A minibinder against a DUF306 domain-containing protein from Betaproteobacteria

Target sequence: MNMPSLRTRGFLHPLIWLLPAVLSMLTACAGATSAPGGAVALVGTEWQLQSINGQPVMDRSRASLQFPESGRVAGNGSCNTFVGAVAIDNESIIFRQMASTKMACMGGASEQESRYMEALRQAQRYQVIDGQLLIHVQGMEQPLRFKKK

Starting binder, 65 residues: DEIVIEIPVDIEMEDGEFDEDEMYDLVERTAKEIKKKYGKKKVKVIFNFSINGKPEFELELLIDN

Predicted structure:
Amino acid sequence: MNMPSLRTRGFLHPLIWLLPAVLSMLTACAGATSAPGGAVALVGTEWQLQSINGQPVMDRSRASLQFPESGRVAGNGSCNTFVGAVAIDNESIIFRQMASTKMACMGGASEQESRYMEALRQAQRYQVIDGQLLIHVQGMEQPLRFKKK
Amino acid sequence: DEIVIEIPVDIEMEDGEFDEDEMYDLVERTAKEIKKKYGKKKVKVIFNFSINGKPEFELELLIDN
């Protein structure tokens, strides 16, 4: 009995399933350190990717972004699940320490996932306008565009 | 050039699950140690998860600073 802090269940499923489900459950944290000084509080929100640099995502894309608690980010890159760290200060948004599963994606999803994840790693600023999250990326003329889920 | 580090993660689970907080903690601790040892070099960490002695999946962490 050397791992008492682990919650154990009879079902051992791909970490991908646990990550999305657990992230959704944890969005209720009340830490309440939101700083609205020109920035919009993102903690507890979930977003679905609509376009990358003006190019619409594939039909039925699963690409997403979630902010389950302060300093943390999660989502789907198009088929792989990811987690990471995020630093938000005023309108600045920086993603770091991004970890992702590595399964083969079907169709064109692998190329879209690569573009999306690379864009996140180069993110600089964000804004929320009319229920859309825009993330401005170094070297991209148009942002990542998300709609609220 | 990119440094690649593989880390086995062996989990023994009978009635539980590897939860999200432990995943974040693993990634955060690993990133801190890698930055301390390798500075600003690019490092790719591959976590090879085995559950109850059987390989299950990989998690890839990119450290790019």

The site lay mainly on the target's β-strands. Binder strand 3 paired with one of them, E60 and L62 making backbone hydrogen bonds to target S100 and M98, while E60 also formed a salt bridge with target K102. Binder helix 1 laid M23 and Y24 against target V83 and paired D25 and E28 with target R72.

Every structure and binding outcome here was computed, not measured. Each step made swaps in the best binder so far, the incumbent, which was replaced only when bettered.

Step 1. E17→D with V27→L was predicted to be deleterious. Loop residue D17 gained a salt bridge to target R9, and helical L27 met target A99 as valine had. However, the binder shifted, and both D25 and E28 lost their bridges to target R72, which plausibly outweighed the gain.

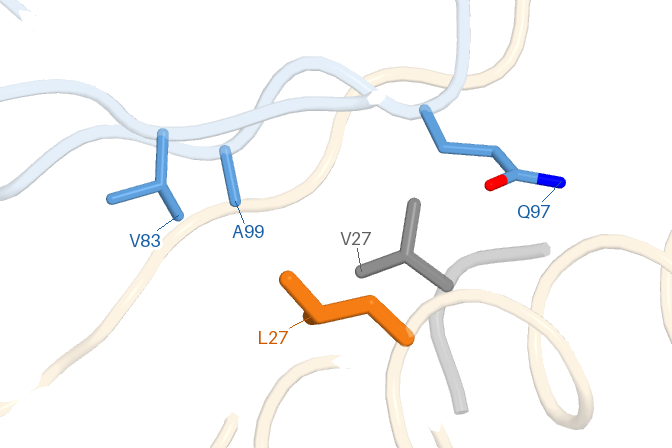
V27→L near target V83, Q97 and A99, with the old side chain gray, the new one orange and target residues blue. These views use one predicted model apiece and draw its polar contacts as dashes; the description keeps to bonds found in a majority of the models.

Step 2. G16→F was predicted to be advantageous and was carried forward. Neither residue made a steady target contact from this loop, and V27 eased away from target A99 as the binder moved. The contacts did not explain the gain.

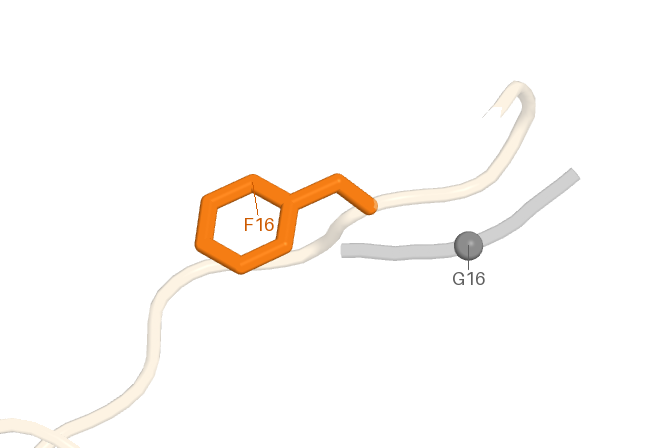
G16→F, with the old binder overlaid on the new pose and no target residue near enough to draw.

Step 3. L62→M, in strand 3, was predicted to be neutral, so leucine stayed. Methionine kept the backbone hydrogen bond to target M98 but gave up the packing against target R121, suggesting that this side-chain contact was dispensable.

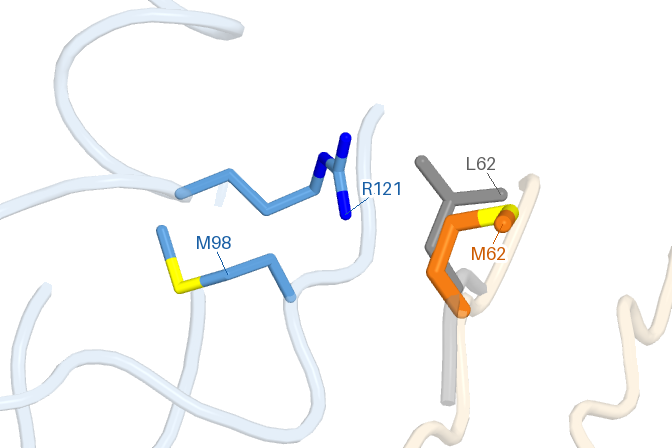
L62→M beside target M98 and R121.

Step 4. A31→R with N65→M was predicted to be severely damaging. Helical R31 still met target Q97, and the terminal residue only grazed the target before and after. Elsewhere, despite some new contacts, Y24 lost its hold on target V83 and its hydrogen bond to target V73. The long arginine may have displaced the helix, though it was not tested alone.

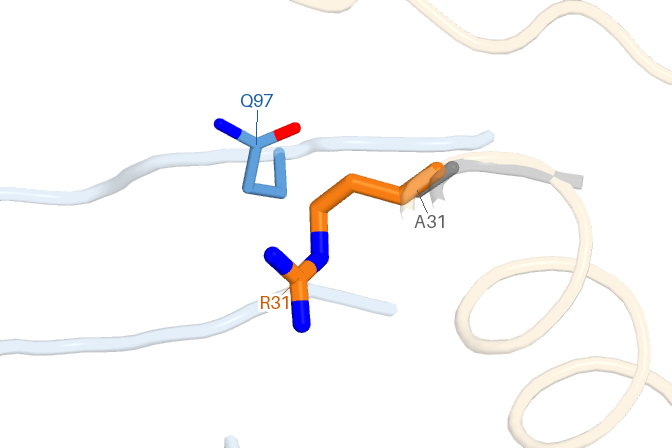
A31→R beside target Q97, with the old binder overlaid on the new pose.

Step 5. With M23→F and L61→H, the design was predicted to bind more weakly. Helical M23 had rested on target V83, and L61 of strand 3 on target Q97 and A99. The binder adopted a different pose in which neither replacement made steady contact. Rigid rings may have fitted poorly where aliphatic chains had sat.

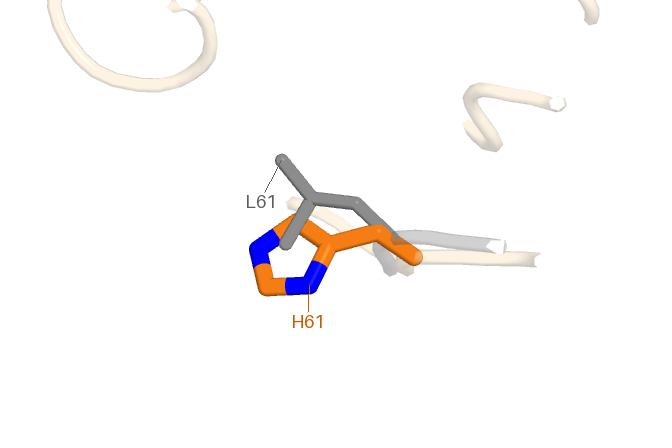
L61→H, with the old binder overlaid on the new pose and no target residue within drawing range.

Step 6. I7→V with Y24→K was predicted to be strongly deleterious. Position 7, in strand 1, stayed out of the interface. Y24 had covered target P68, R72, V73 and V83 and hydrogen-bonded to the V73 backbone, whereas lysine only brushed the surface. D25 also lost its bridge to target R72. Trading a broad ring for a positive charge near that arginine was the likely cause.

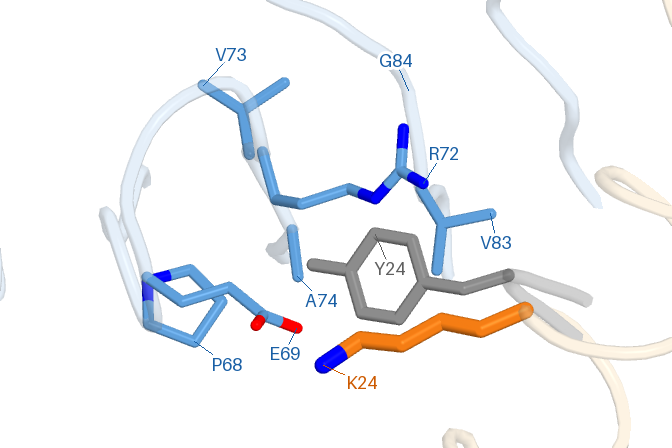
Y24→K among target P68, E69, R72, V73 and V83.

Step 7. The design carrying E60→R and D64→E was predicted to bind far more weakly. R60 kept the backbone bond to target S100, but placed a like charge beside target K102 where there had been a salt bridge. This probably mattered more than the loss of loop residue D64's faint contacts with target R96 and R121.

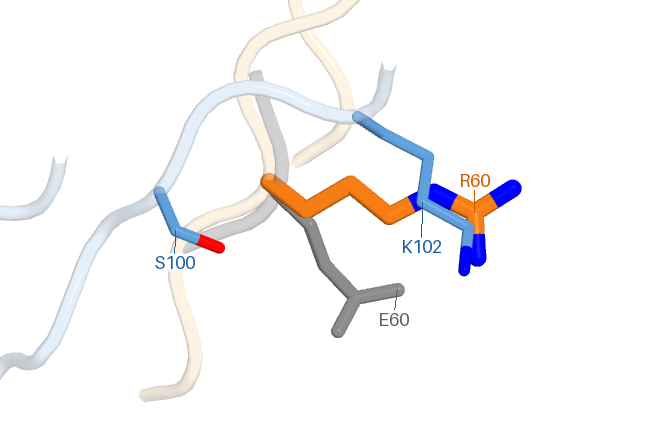
E60→R beside target S100 and K102, with the old binder overlaid on the new pose.

Step 8. L59→Y was predicted to be damaging. From strand 3, leucine had spanned target A99, S100 and T101, while tyrosine retained only the last two. The larger, flatter side chain apparently followed this surface less well.

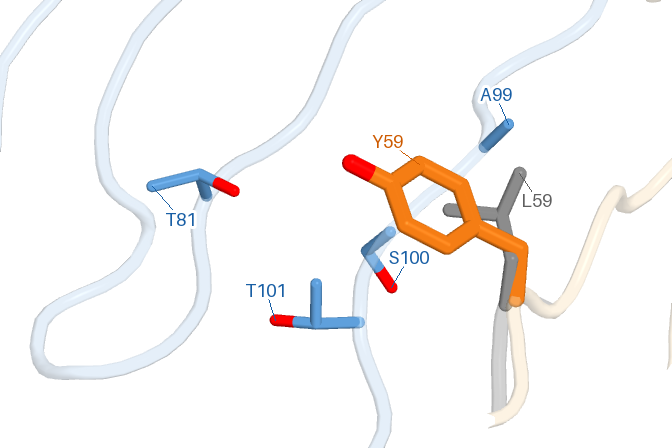
L59→Y near target T81, A99, S100 and T101.

Step 9. V27→E with E60→K was predicted to be deleterious. One swap put a charge where valine had lightly touched target V83, Q97 and A99, and the other reversed the charge facing target K102. Either could have driven the binder into the different pose it took, in which neither residue held a steady contact.

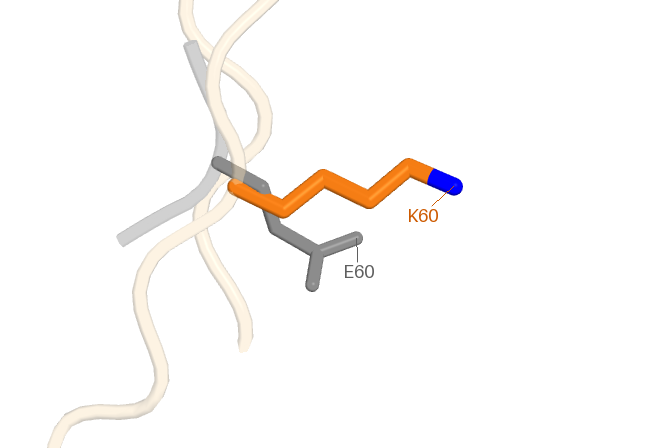
E60→K, with the old binder overlaid on the new pose and no target residue close enough to show.

Step 10. Together, L59→Y and E60→Q were predicted to be severely damaging. The binder could not be placed reliably, so its new contacts were unknown. Because tyrosine alone had cost less, glutamine appeared to add harm, presumably because a neutral amide cannot form a salt bridge with target K102.

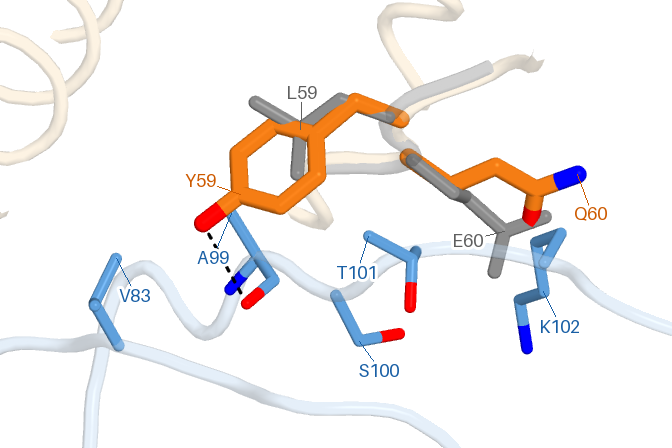
L59→Y and E60→Q with target V83, A99, S100, T101 and K102.

Step 11. With L59→I and E60→K, the design was predicted to bind much more weakly. Isoleucine only skimmed target A99 and S100, where leucine had packed. K60 kept its backbone bond but lost the ion pair with target K102, and D25 parted from target R72. Poorer packing and charge repulsion may both have contributed.

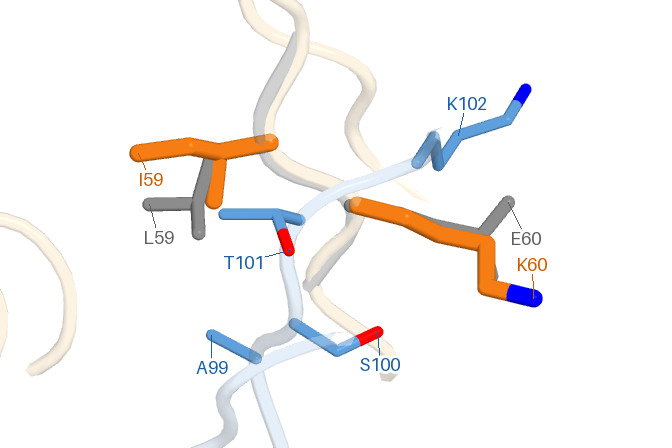
L59→I and E60→K beside target A99, S100, T101 and K102.

Step 12. E58→D with E60→K was predicted to be strongly deleterious. Both strand 3 residues kept their backbone bonds, to target K102 and S100 respectively, but the salt bridge from position 60 vanished and L59 slipped off target T101. Strand pairing seemed unable to compensate for mismatched side chains.

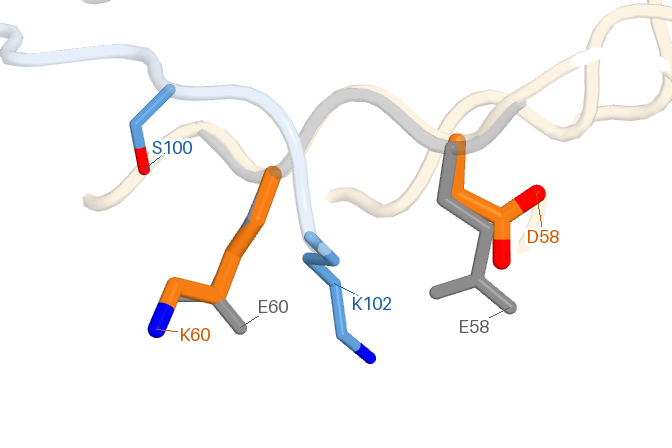
E58→D and E60→K near target S100 and K102, with the old binder overlaid on the new pose.

Step 13. V27→I with E58→A was predicted to be damaging. Isoleucine firmed up the contact with target A99, but A58 lost the backbone bond to target K102, and L59 left target T101. Alanine, a poor strand former, may have loosened the pairing.

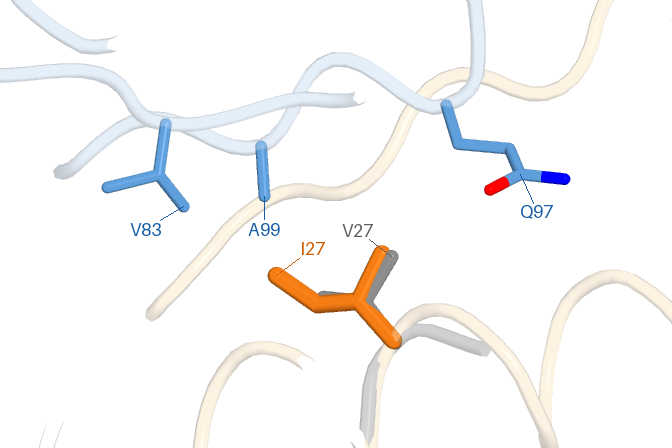
V27→I near target V83, Q97 and A99, with the old binder overlaid on the new pose.

Step 14. E20→Y with E58→I was predicted to be beneficial, and both swaps entered the incumbent. In the helix, E20 had only grazed target Q66 and A74, whereas tyrosine lay against target T81 and V83. I58 kept the backbone bond to target K102 and added packing against it, as suits a nonpolar, strand-favoring residue. Either swap or both could have supplied the gain.

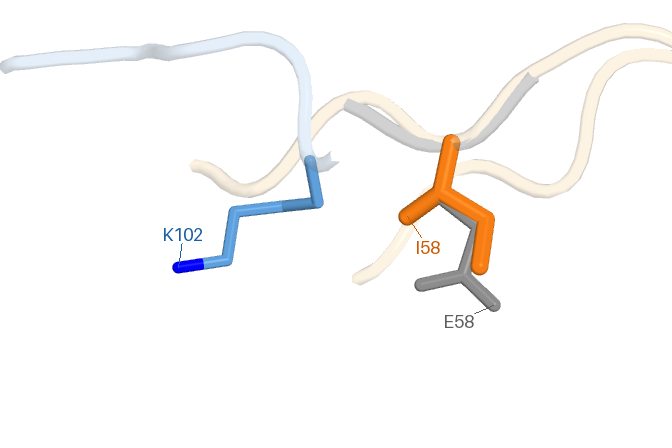
E58→I beside target K102, with the old binder overlaid on the new pose.

Step 15. The design bearing A31→G and F49→L was predicted to bind more weakly. Without alanine's methyl group, position 31 scarcely reached target Q97, and glycine may also have destabilized the helix. Position 49, in strand 2, made no steady target contact with either side chain, so any effect there was probably indirect.

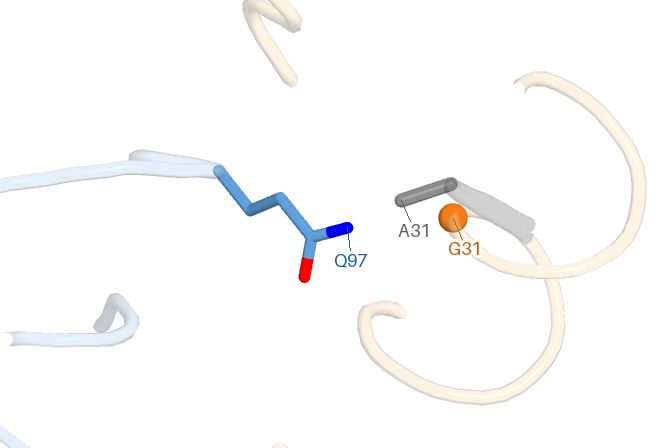
A31→G beside target Q97.

Step 16. With Y24→F and K35→R, the design was predicted to bind more tightly and became the incumbent. F24 gave up the hydrogen bond to target V73 but kept the ring's packing and extended it to target P68. Farther along the helix, R35 lay against target Q97 and hydrogen-bonded to it, where lysine had made only glancing contact. V27 also settled back on target A99. The hydroxyl appeared expendable, although the two swaps were not separated.

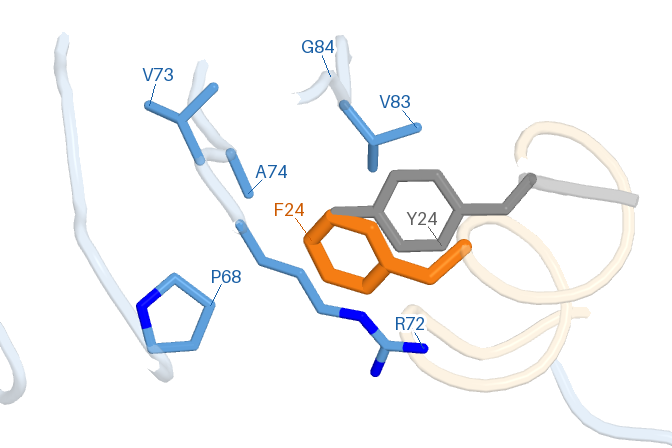
Y24→F among target P68, R72, V73 and V83.

The best design overall combined G16→F, E20→Y, Y24→F, K35→R and E58→I. Its interface was modelled with confidence, and it was predicted to bind far more tightly than the starting binder.

Final binder: DEIVIEIPVDIEMEDFEFDYDEMFDLVERTAKEIRKKYGKKKVKVIFNFSINGKPEFILELLIDN

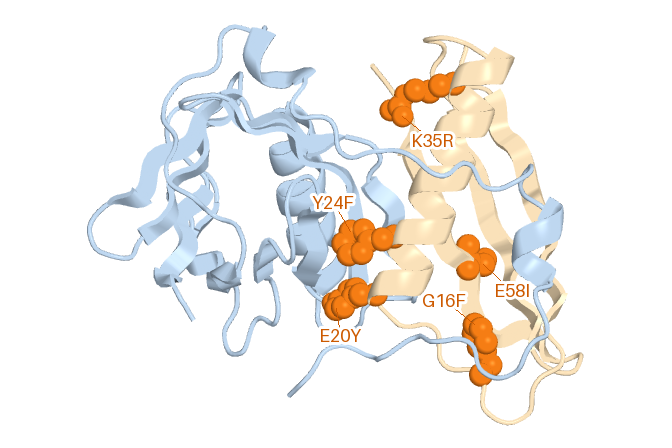
The final complex, with the target pale blue, the binder pale orange and side chains changed from the start as orange spheres.

The predictions favored a binder whose strand 3 paired through positions 58, 60 and 62 with target K102, S100 and M98, carrying isoleucine at 58, leucine at 59 and 61, and leucine or methionine at 62. Glutamate was preferred at 60: every design that replaced it fared worse, though each carried a second swap and the final model lacked its salt bridge. On helix 1, they favored aromatic rings at 20 and 24 and methionine at 23 around target V83, acids at 25 and 28 for target R72, valine at 27 for target A99, and alanine at 31 with arginine at 35 for target Q97. Phenylalanine at 16 helped for no evident reason. They disfavored tyrosine at 59 and, on the less certain evidence of paired swaps, positive charge at 24 or 60, rings at 23 and 61, alanine at 58, larger or charged residues at 27, and arginine or glycine at 31.